How can a small protein grip a surface that is both oily and polar? The site on this target, a VRR-NUC domain-containing protein, mixes helices bearing tryptophan and leucine with loops rich in charged and hydrogen-bonding groups. A binder must cover the former while finding partners for any of the latter that it buries.

Target sequence: MSWATLETSLNAPPRFFVQPPDGRKDWTEEARQIAFFSALTRFGRGVVAYHPKNEGNHNYARAKRNGVRAGVFDIRVDAERPLSAVIELKGYTKAGRAGALSQAQIDYGNAMLDLGWLTACFFDPYDALDWLRGNGFPIALFARAA

Starting 69-residue minibinder: SLPDDAKVYGLFEEGELTAFFASKALLRKAFEKAETDDVDATIFTYKERMDIKASPGYNPNVKLILSDN

Computed backbone of the complex, before any changes:
């Protein structure tokens, strides 16, 4: 492999949807994730979703013996085959900066997309739910709280 | 040390992480000296590198290379 080929792969762009930051600087990533799972519990039928958590600092080693991988998305959602999705939720830091995908997250998302997974990055957790429903997930229509 | 969002470059040889580099130039030099054709690399944030370093089974010989010697 040439250096030019390797260098190009280092900067691969996301090939999946990445929602622009929404400007709600006081809504943290954790709060958005909680809102997503709470709404999915209320409006989802026949859906299993979870945070694929490797406790503490375990998510980043490529080729680790225990299967831990860097860049794994925060949310996995499965319904009746073939409905499977991976979603990264981003929020704002306390300094008011919008979260961004790391290159490891971009590489993970591109790999999952290549494997046929529905793959996206969102800021707004309710837009993520609408996206799942629009892709055929069994999620009831819902009104957002005023 | 480095800011959490600083880029570091992880080098993989035959599927195994062997080093992190503080710059693309340092990574390039290591790539040019590699004795295998099975080489890959990924950009991590410094925070991600620190998380990897803290993980069970991390090879302590995998160093962050800050300068060319």
């Amino acid at each position: 492999m040439s250096w030019a080929t390797l260098e190009t792969s280092l900067n691969a762009p996301p090939r999946f949807f990445v929602q622009p930051p929404d400007g709600r600087k006081d809504w943290t990533e954790e709060a958005r994730q909680i809102a997503f799972f709470s709404a999915l519990t209320r409006f989802g039928r026949g859906v299993v979703a979870y945070h694929p958590k490797n406790e503490g600092n375990h998510n980043y080693a490529r080729a680790k013996r225990n299967g831990v991988r860097a860049g794994v998305f925060d949310i996995r959602v499965d319904a009746e085959r073939p409905l499977s999705a991976v979603i990264e939720l981003k929020g704002y830091t306390k300094a008011g900066r919008a979260g961004a995908l790391s290159q490891a997250q971009i590489d993970y998302g591109n790999a999952m997309l290549d494997l046929g997974w529905l793959t996206a990055c969102f800021f707004d957790p309710y837009d993520a739910l609408d996206w799942l429903r629009g892709n055929g997930f069994p999620i009831a229509l819902f009104a957002r709280a005023a | 040390s480095l800011p959490d969002d600083a880029k570091v470059y992880g080098l993989f040889e035959e599927g195994e992480l062997t080093a992190f580099f503080a710059s693309k130039a340092l990574l390039r030099k290591a790539f040019e000296k590699a004795e295998t054709d099975d080489v890959d690399a990924t950009i991590f944030t410094y925070k991600e590198r620190m998380d990897i370093k803290a993980s069970p089974g991390y090879n302590p010989n995998v160093k962050l290379i800050l300068s060319d010697n």

Every structure and outcome here is computed; no binding has been measured. Each trial changes the binder and is compared with the parent sequence, the best design so far.

## Trial 1

Is binding to the target enhanced by the F31Y, E48N variant? No, it is predicted to be greatly diminished. In the parent, binder Phe31 rests against target Ser2, Trp3 and Leu6, and binder Glu48 hydrogen-bonds to target Ser102. The variant has no reliable placement. A hydroxyl may suit the oily patch poorly, or the shorter Asn may miss the serine.

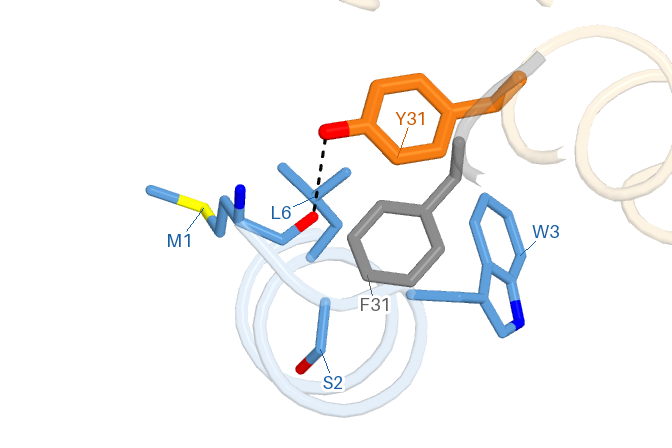
F31Y beside target Ser2, Trp3 and Leu6, with the old side chain gray, the new one orange and target residues blue. Here and below, any dashes link polar atoms that lie close in one sampled model; the description keeps to bonds found in a majority of the models.

## Trial 2

Does D40Q with D51Y strengthen, weaken or preserve binding? It weakens it sharply, by the computed estimate. Binder Asp40, on the third strand, forms a salt bridge with target Arg62 that neutral Gln cannot reproduce. Lost charge is a plausible cause, but the variant cannot be placed with confidence, and replacing binder Asp51, which has no lasting contact, may also matter.

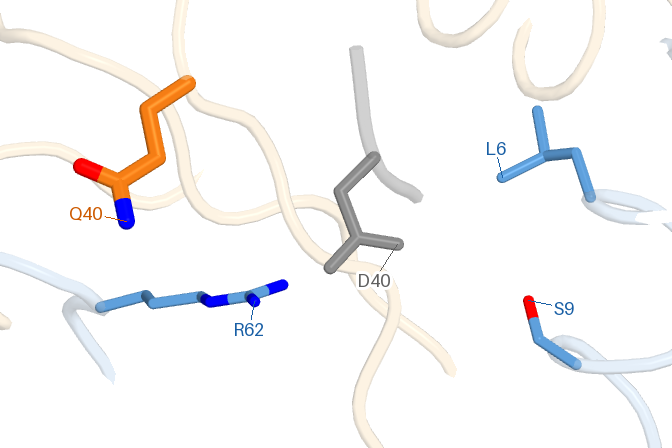
D40Q, overlaid on the parent's pose, near target Leu6, Ser9 and Arg62.

## Trial 3

Do F12G and I52L make this a better binder? No, it is predicted to be about the same. Removing the binder's Phe12 ring ends its contact with target Arg62, while position 52 trades target Tyr60 for a light touch on Ala70. Neither original contact seems essential.

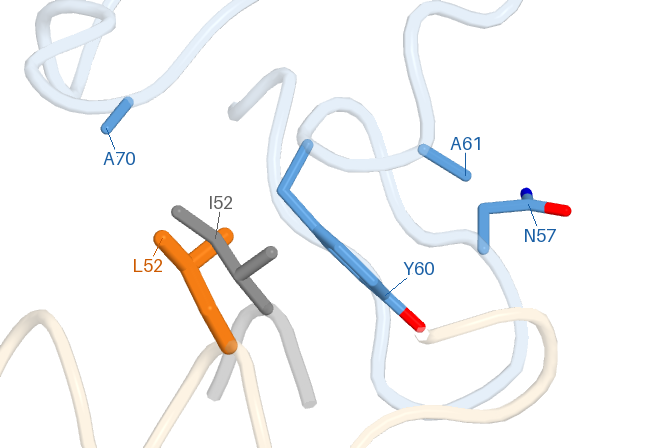
I52L among target Asn57, Tyr60, Ala61 and Ala70.

## Trial 4

Is binding enhanced by the F44Y, I52A variant? No, predicted binding is diminished. In the parent, binder Phe44 lies against target Ala70, and binder Ile52 against target Tyr60. No dependable pose emerges for the variant, so the added hydroxyl and the lost nonpolar bulk both remain suspects.

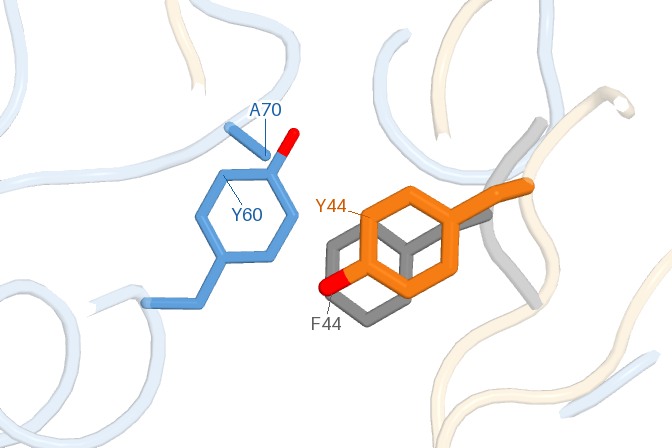
F44Y near target Tyr60 and Ala70.

## Trial 5

What is the best estimate for F12Y with S55N: stronger, weaker or preserved binding? Weaker, by this prediction. Binder Phe12 contacts target Arg62, and the binder's loop residue Ser55 grazes target Asn57 and His58. The variant's position is uncertain, and these contacts do not explain the decline.

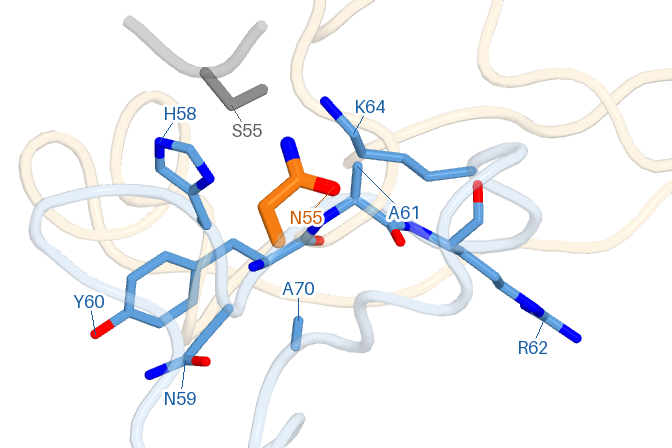
S55N, overlaid on the parent's pose, by target His58, Asn59 and Tyr60.

## Trial 6

Do D5W and E48I make a better binder? No, the model predicts a far worse one. Nonpolar side chains can form neither binder Asp5's salt bridge with target Arg97 nor binder Glu48's hydrogen bond to target Ser102. Either loss might explain why no convincing complex is found.

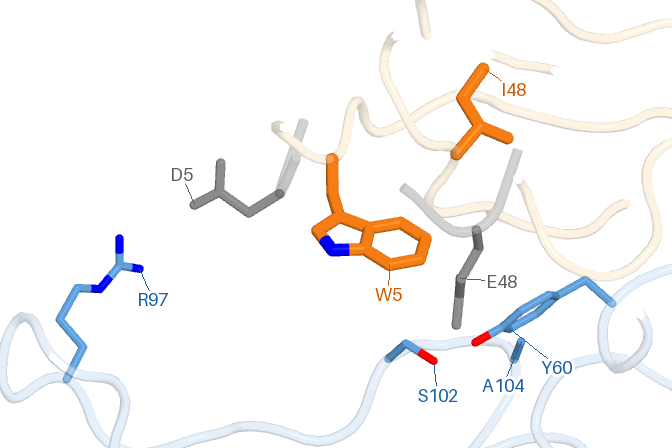
E48I and D5W, overlaid on the parent's pose, with target Arg97 and Ser102.

## Trial 7

Does the S55D, P56L variant enhance binding? No, predicted binding is essentially unaltered. The parent's loop only brushes target Asn57 and His58. Now binder Asp55 lies against His58 and makes a backbone-to-backbone hydrogen bond with it, while binder Leu56 meets target Asn59 and Tyr60. More contact need not mean a better design, and the parent stays.

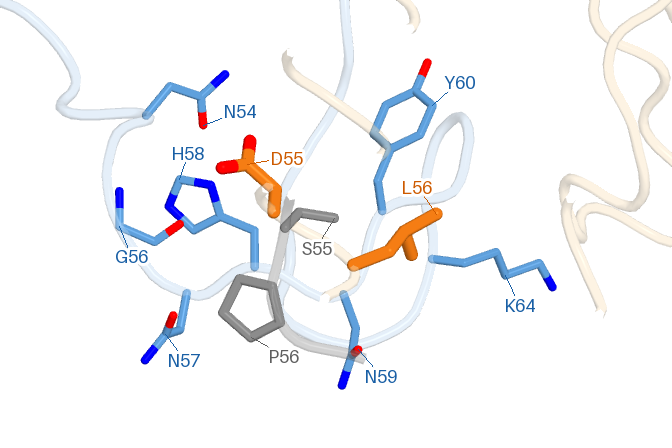
P56L and S55D alongside target His58, Asn59 and Tyr60.

## Trial 8

Does A25S with R49Y strengthen, weaken or preserve binding? It strengthens it, by the computed estimate, and this variant becomes the parent sequence. Binder positions 25 and 49, in the first and second helices, make no persistent target contact before or after. An effect on the binder's own fold is possible, but the contacts offer no explanation.

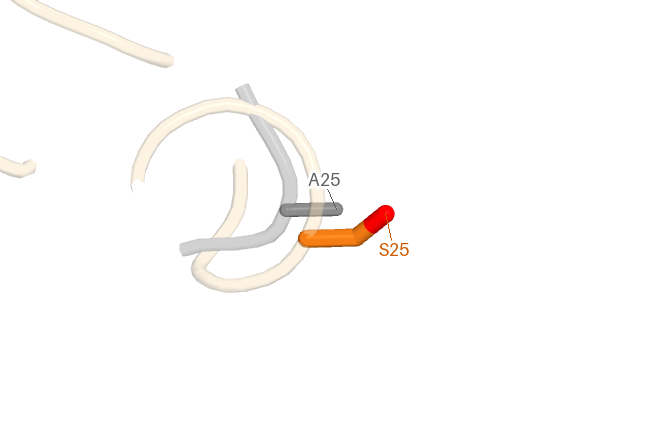
A25S, with no target residue close enough to draw.

## Trial 9

Do F31M and D51T make a better binder? No, a much worse one is predicted. Binder Met31 keeps the ring's partners, target Ser2, Trp3 and Leu6, and also reaches Met1. Binder Thr51 settles against target Tyr60, which Asp51 only skims. However, binder Lys24 and Pro56 lose their packing against target Glu7 and His58, respectively. Flexible Met may brace this patch less well than Phe, though D51T could share the blame.

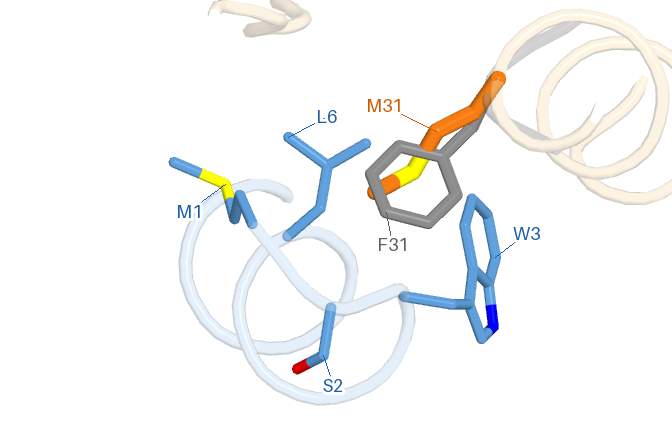
F31M against target Met1, Ser2, Trp3 and Leu6.

## Trial 10

Is binding enhanced by the Y9F, R28A variant? No, it is diminished in the prediction. On the binder's first strand, Phe9 only grazes target Leu10, where Tyr9 sits firmly. Binder Ala28 still meets target Trp3, as Arg28 does. Elsewhere, binder Thr42 and Phe44 leave target Ala104, and binder Pro56 leaves target His58, suggesting that the looser fit spreads.

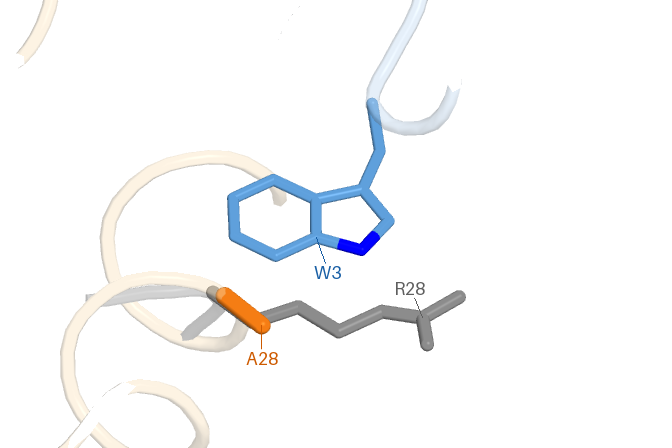
R28A beside target Trp3.

## Trial 11

Would K24V with R28F strengthen, weaken or preserve binding? It would weaken it greatly, by this prediction. Binder Lys24 does double duty, lying along target Trp3 and Leu10 while forming a salt bridge with Glu7. Binder Arg28 also covers Trp3. The variant has no trustworthy pose; long, positively charged side chains may suit this edge better than purely oily ones.

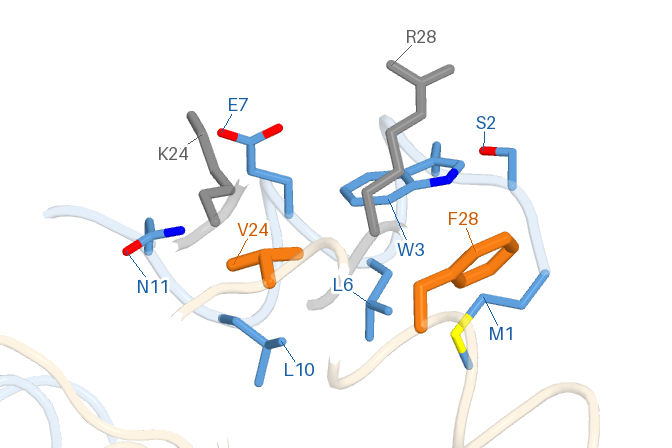
K24V and R28F near target Trp3, Glu7 and Leu10.

## Trial 12

Do Y9I and F44H make a better binder? No, a far worse one in the model. Binder Ile9 retains Tyr9's contact with target Leu10, but binder His44 gives up Phe44's hold on target Ala70 and Ala104 and just brushes Tyr60. The binder shifts, losing packing on target Trp3, Leu10 and Ala104 from its Lys24, Leu27 and Thr42, respectively. A polar ring may be a poor partner for alanine methyl groups.

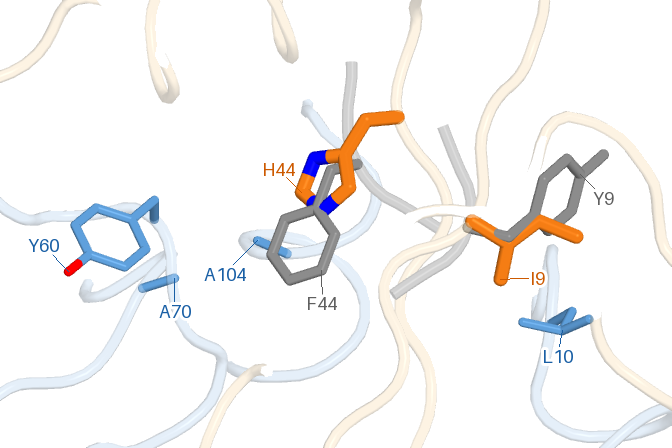
F44H and Y9I with target Leu10, Tyr60, Ala70 and Ala104.

## Trial 13

Is binding enhanced by the F12R, T42Y variant? No, it is predicted to fall steeply. Binder Phe12 touches target Arg69 in the current parent, whereas Arg12 finds no stable partner. Binder Tyr42 abandons Thr42's place on target Ala104 and grazes Leu10. As the binder moves, its Ile43 loses a backbone hydrogen bond to Ala104 and its Phe44 also pulls away. Tyr may be too bulky for this close approach.

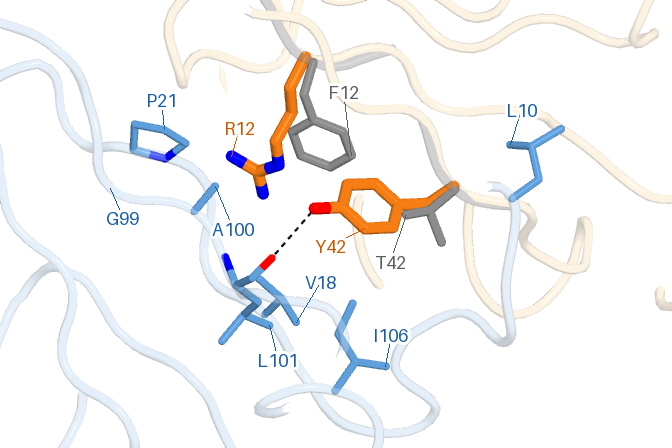
F12R and T42Y, with the parent overlaid on the new pose, near target Leu10, Val18 and Leu101.

## Trial 14

Does F44E with P56V strengthen, weaken or preserve binding? It weakens it severely, by the computed estimate. In the parent, binder Phe44 covers target Ala70 and Ala104, and binder Pro56 rests on target His58. The variant cannot be positioned reliably. Since Pro56 has been replaced before without evident cost, suspicion falls mainly on putting a charge into a nonpolar spot.

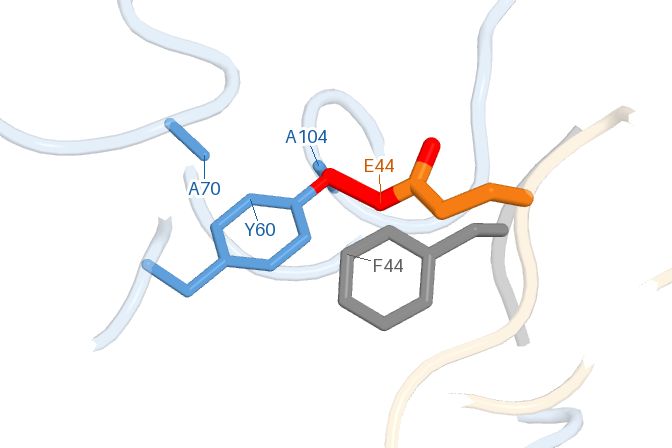
F44E near target Tyr60, Ala70 and Ala104.

## Trial 15

Do R28Y and I43L make a better binder? No, a far worse one is expected. Binder Arg28 lies on target Trp3, while binder Ile43 nestles against target Leu10 and Gln103 and bonds through its backbone to Ala104. No credible pose is found for the variant. Ile's branching favors strands and may matter here, but the loss of Arg28 could equally be responsible.

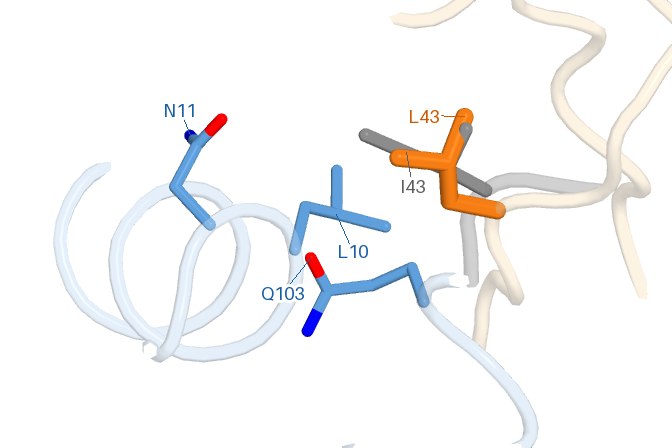
I43L beside target Leu10, Asn11 and Gln103.

## Trial 16

Is binding enhanced by the D40E, L66E variant? Yes, it is predicted to be enhanced, and both changes enter the parent sequence. Binder Asp40 by now only skims target Leu6 and Ser9, Glu40 only skims Leu6, and binder position 66 has no regular contact either way. The gains appear nearby as the pose shifts: binder Val39 meets Leu6, and binder Thr42 hydrogen-bonds to target Asp107 and the backbone of Ala104. Better seating of the third strand may explain the result, though neither change can be credited alone.

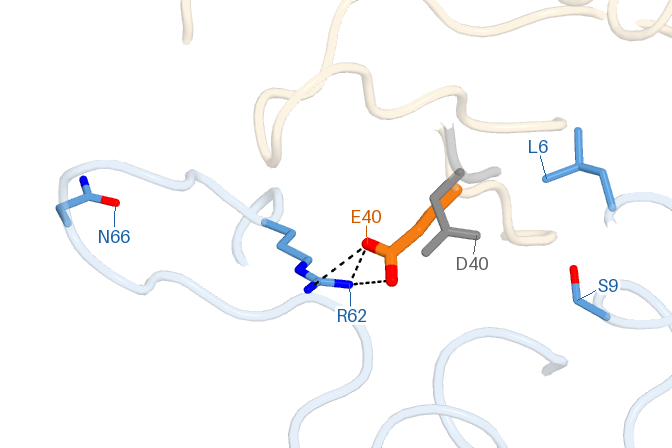
D40E near target Leu6, Ser9, Arg62 and Asn66.

## Trial 17

Does E16K with E40Q strengthen, weaken or preserve binding? It weakens it, by this prediction. Binder Glu16 lies lightly against target Arg62 and Arg65, Lys16 against Arg65 alone, and binder position 40 still grazes target Leu6. The pose shifts, bringing binder Ile52 onto target Ala70 but breaking binder Thr42's bond to the target's Ala104 backbone. Both changes make the binder more positive, which may be unfavorable near arginines.

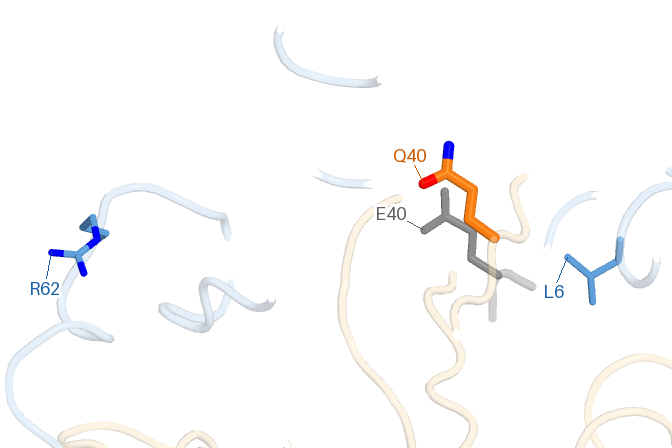
E40Q near target Leu6 and Arg62.

## Trial 18

Do E14D and E48L make a better binder? No, the prediction is for a far worse one. The binder's loop position 14 has no consistent contact with either acid. Binder Leu48 cannot make Glu48's hydrogen bond to target Ser102, and the binder adopts a different pose, with Leu48 brushing target Pro14 and Val18. That bond may help fix the orientation.

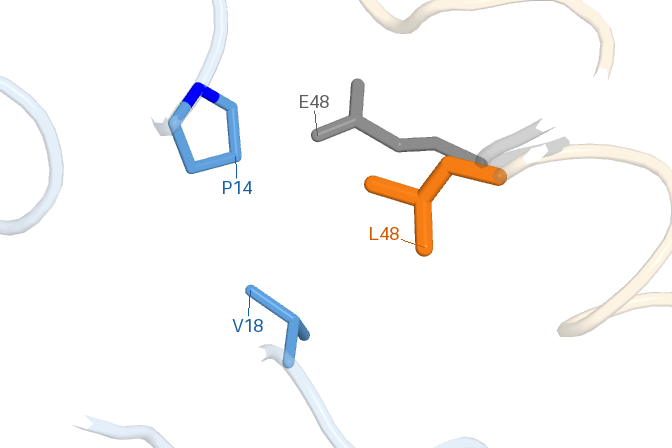
E48L, with the parent overlaid on the new pose, near target Pro14 and Val18.

## What the predictions favor

The best design comes from trial 16 and carries A25S, R49Y, D40E and L66E. It is predicted to bind far better than the start, with a confidently modelled interface.

Final sequence: SLPDDAKVYGLFEEGELTAFFASKSLLRKAFEKAETDDVEATIFTYKEYMDIKASPGYNPNVKLIESDN

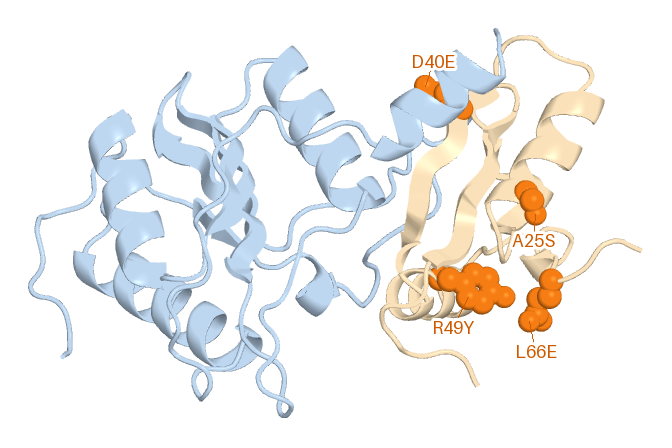
The final complex, with the target pale blue, the binder pale orange and side chains that differ from the start as orange spheres.

Because changes come in pairs, preferences at single positions are inferences. The predictions favor covering target Trp3, Leu6 and Leu10 with the binder's nonpolar Leu27, Phe31, Val39 and Ala41 and its aromatic Tyr9. Long, positively charged side chains suit the binder's rim, where Arg28 lies on Trp3 and Lys24 pairs with target Glu7.

Around target Ala104, they favor a closely fitted binder strand: a small hydrogen-bonding Thr42, a branched Ile43 with its backbone bonded to the target, and a nonpolar Phe44 ring. The binder also fares best with an acid at position 40 and with Glu48 reaching target Ser102, while its contacts at positions 52, 55 and 56 appear more negotiable.

On the binder, the predictions argue against replacing Phe31, Lys24 or Arg28, adding polarity at 44 or bulk at 42, and removing the negative charge at 40 or 48.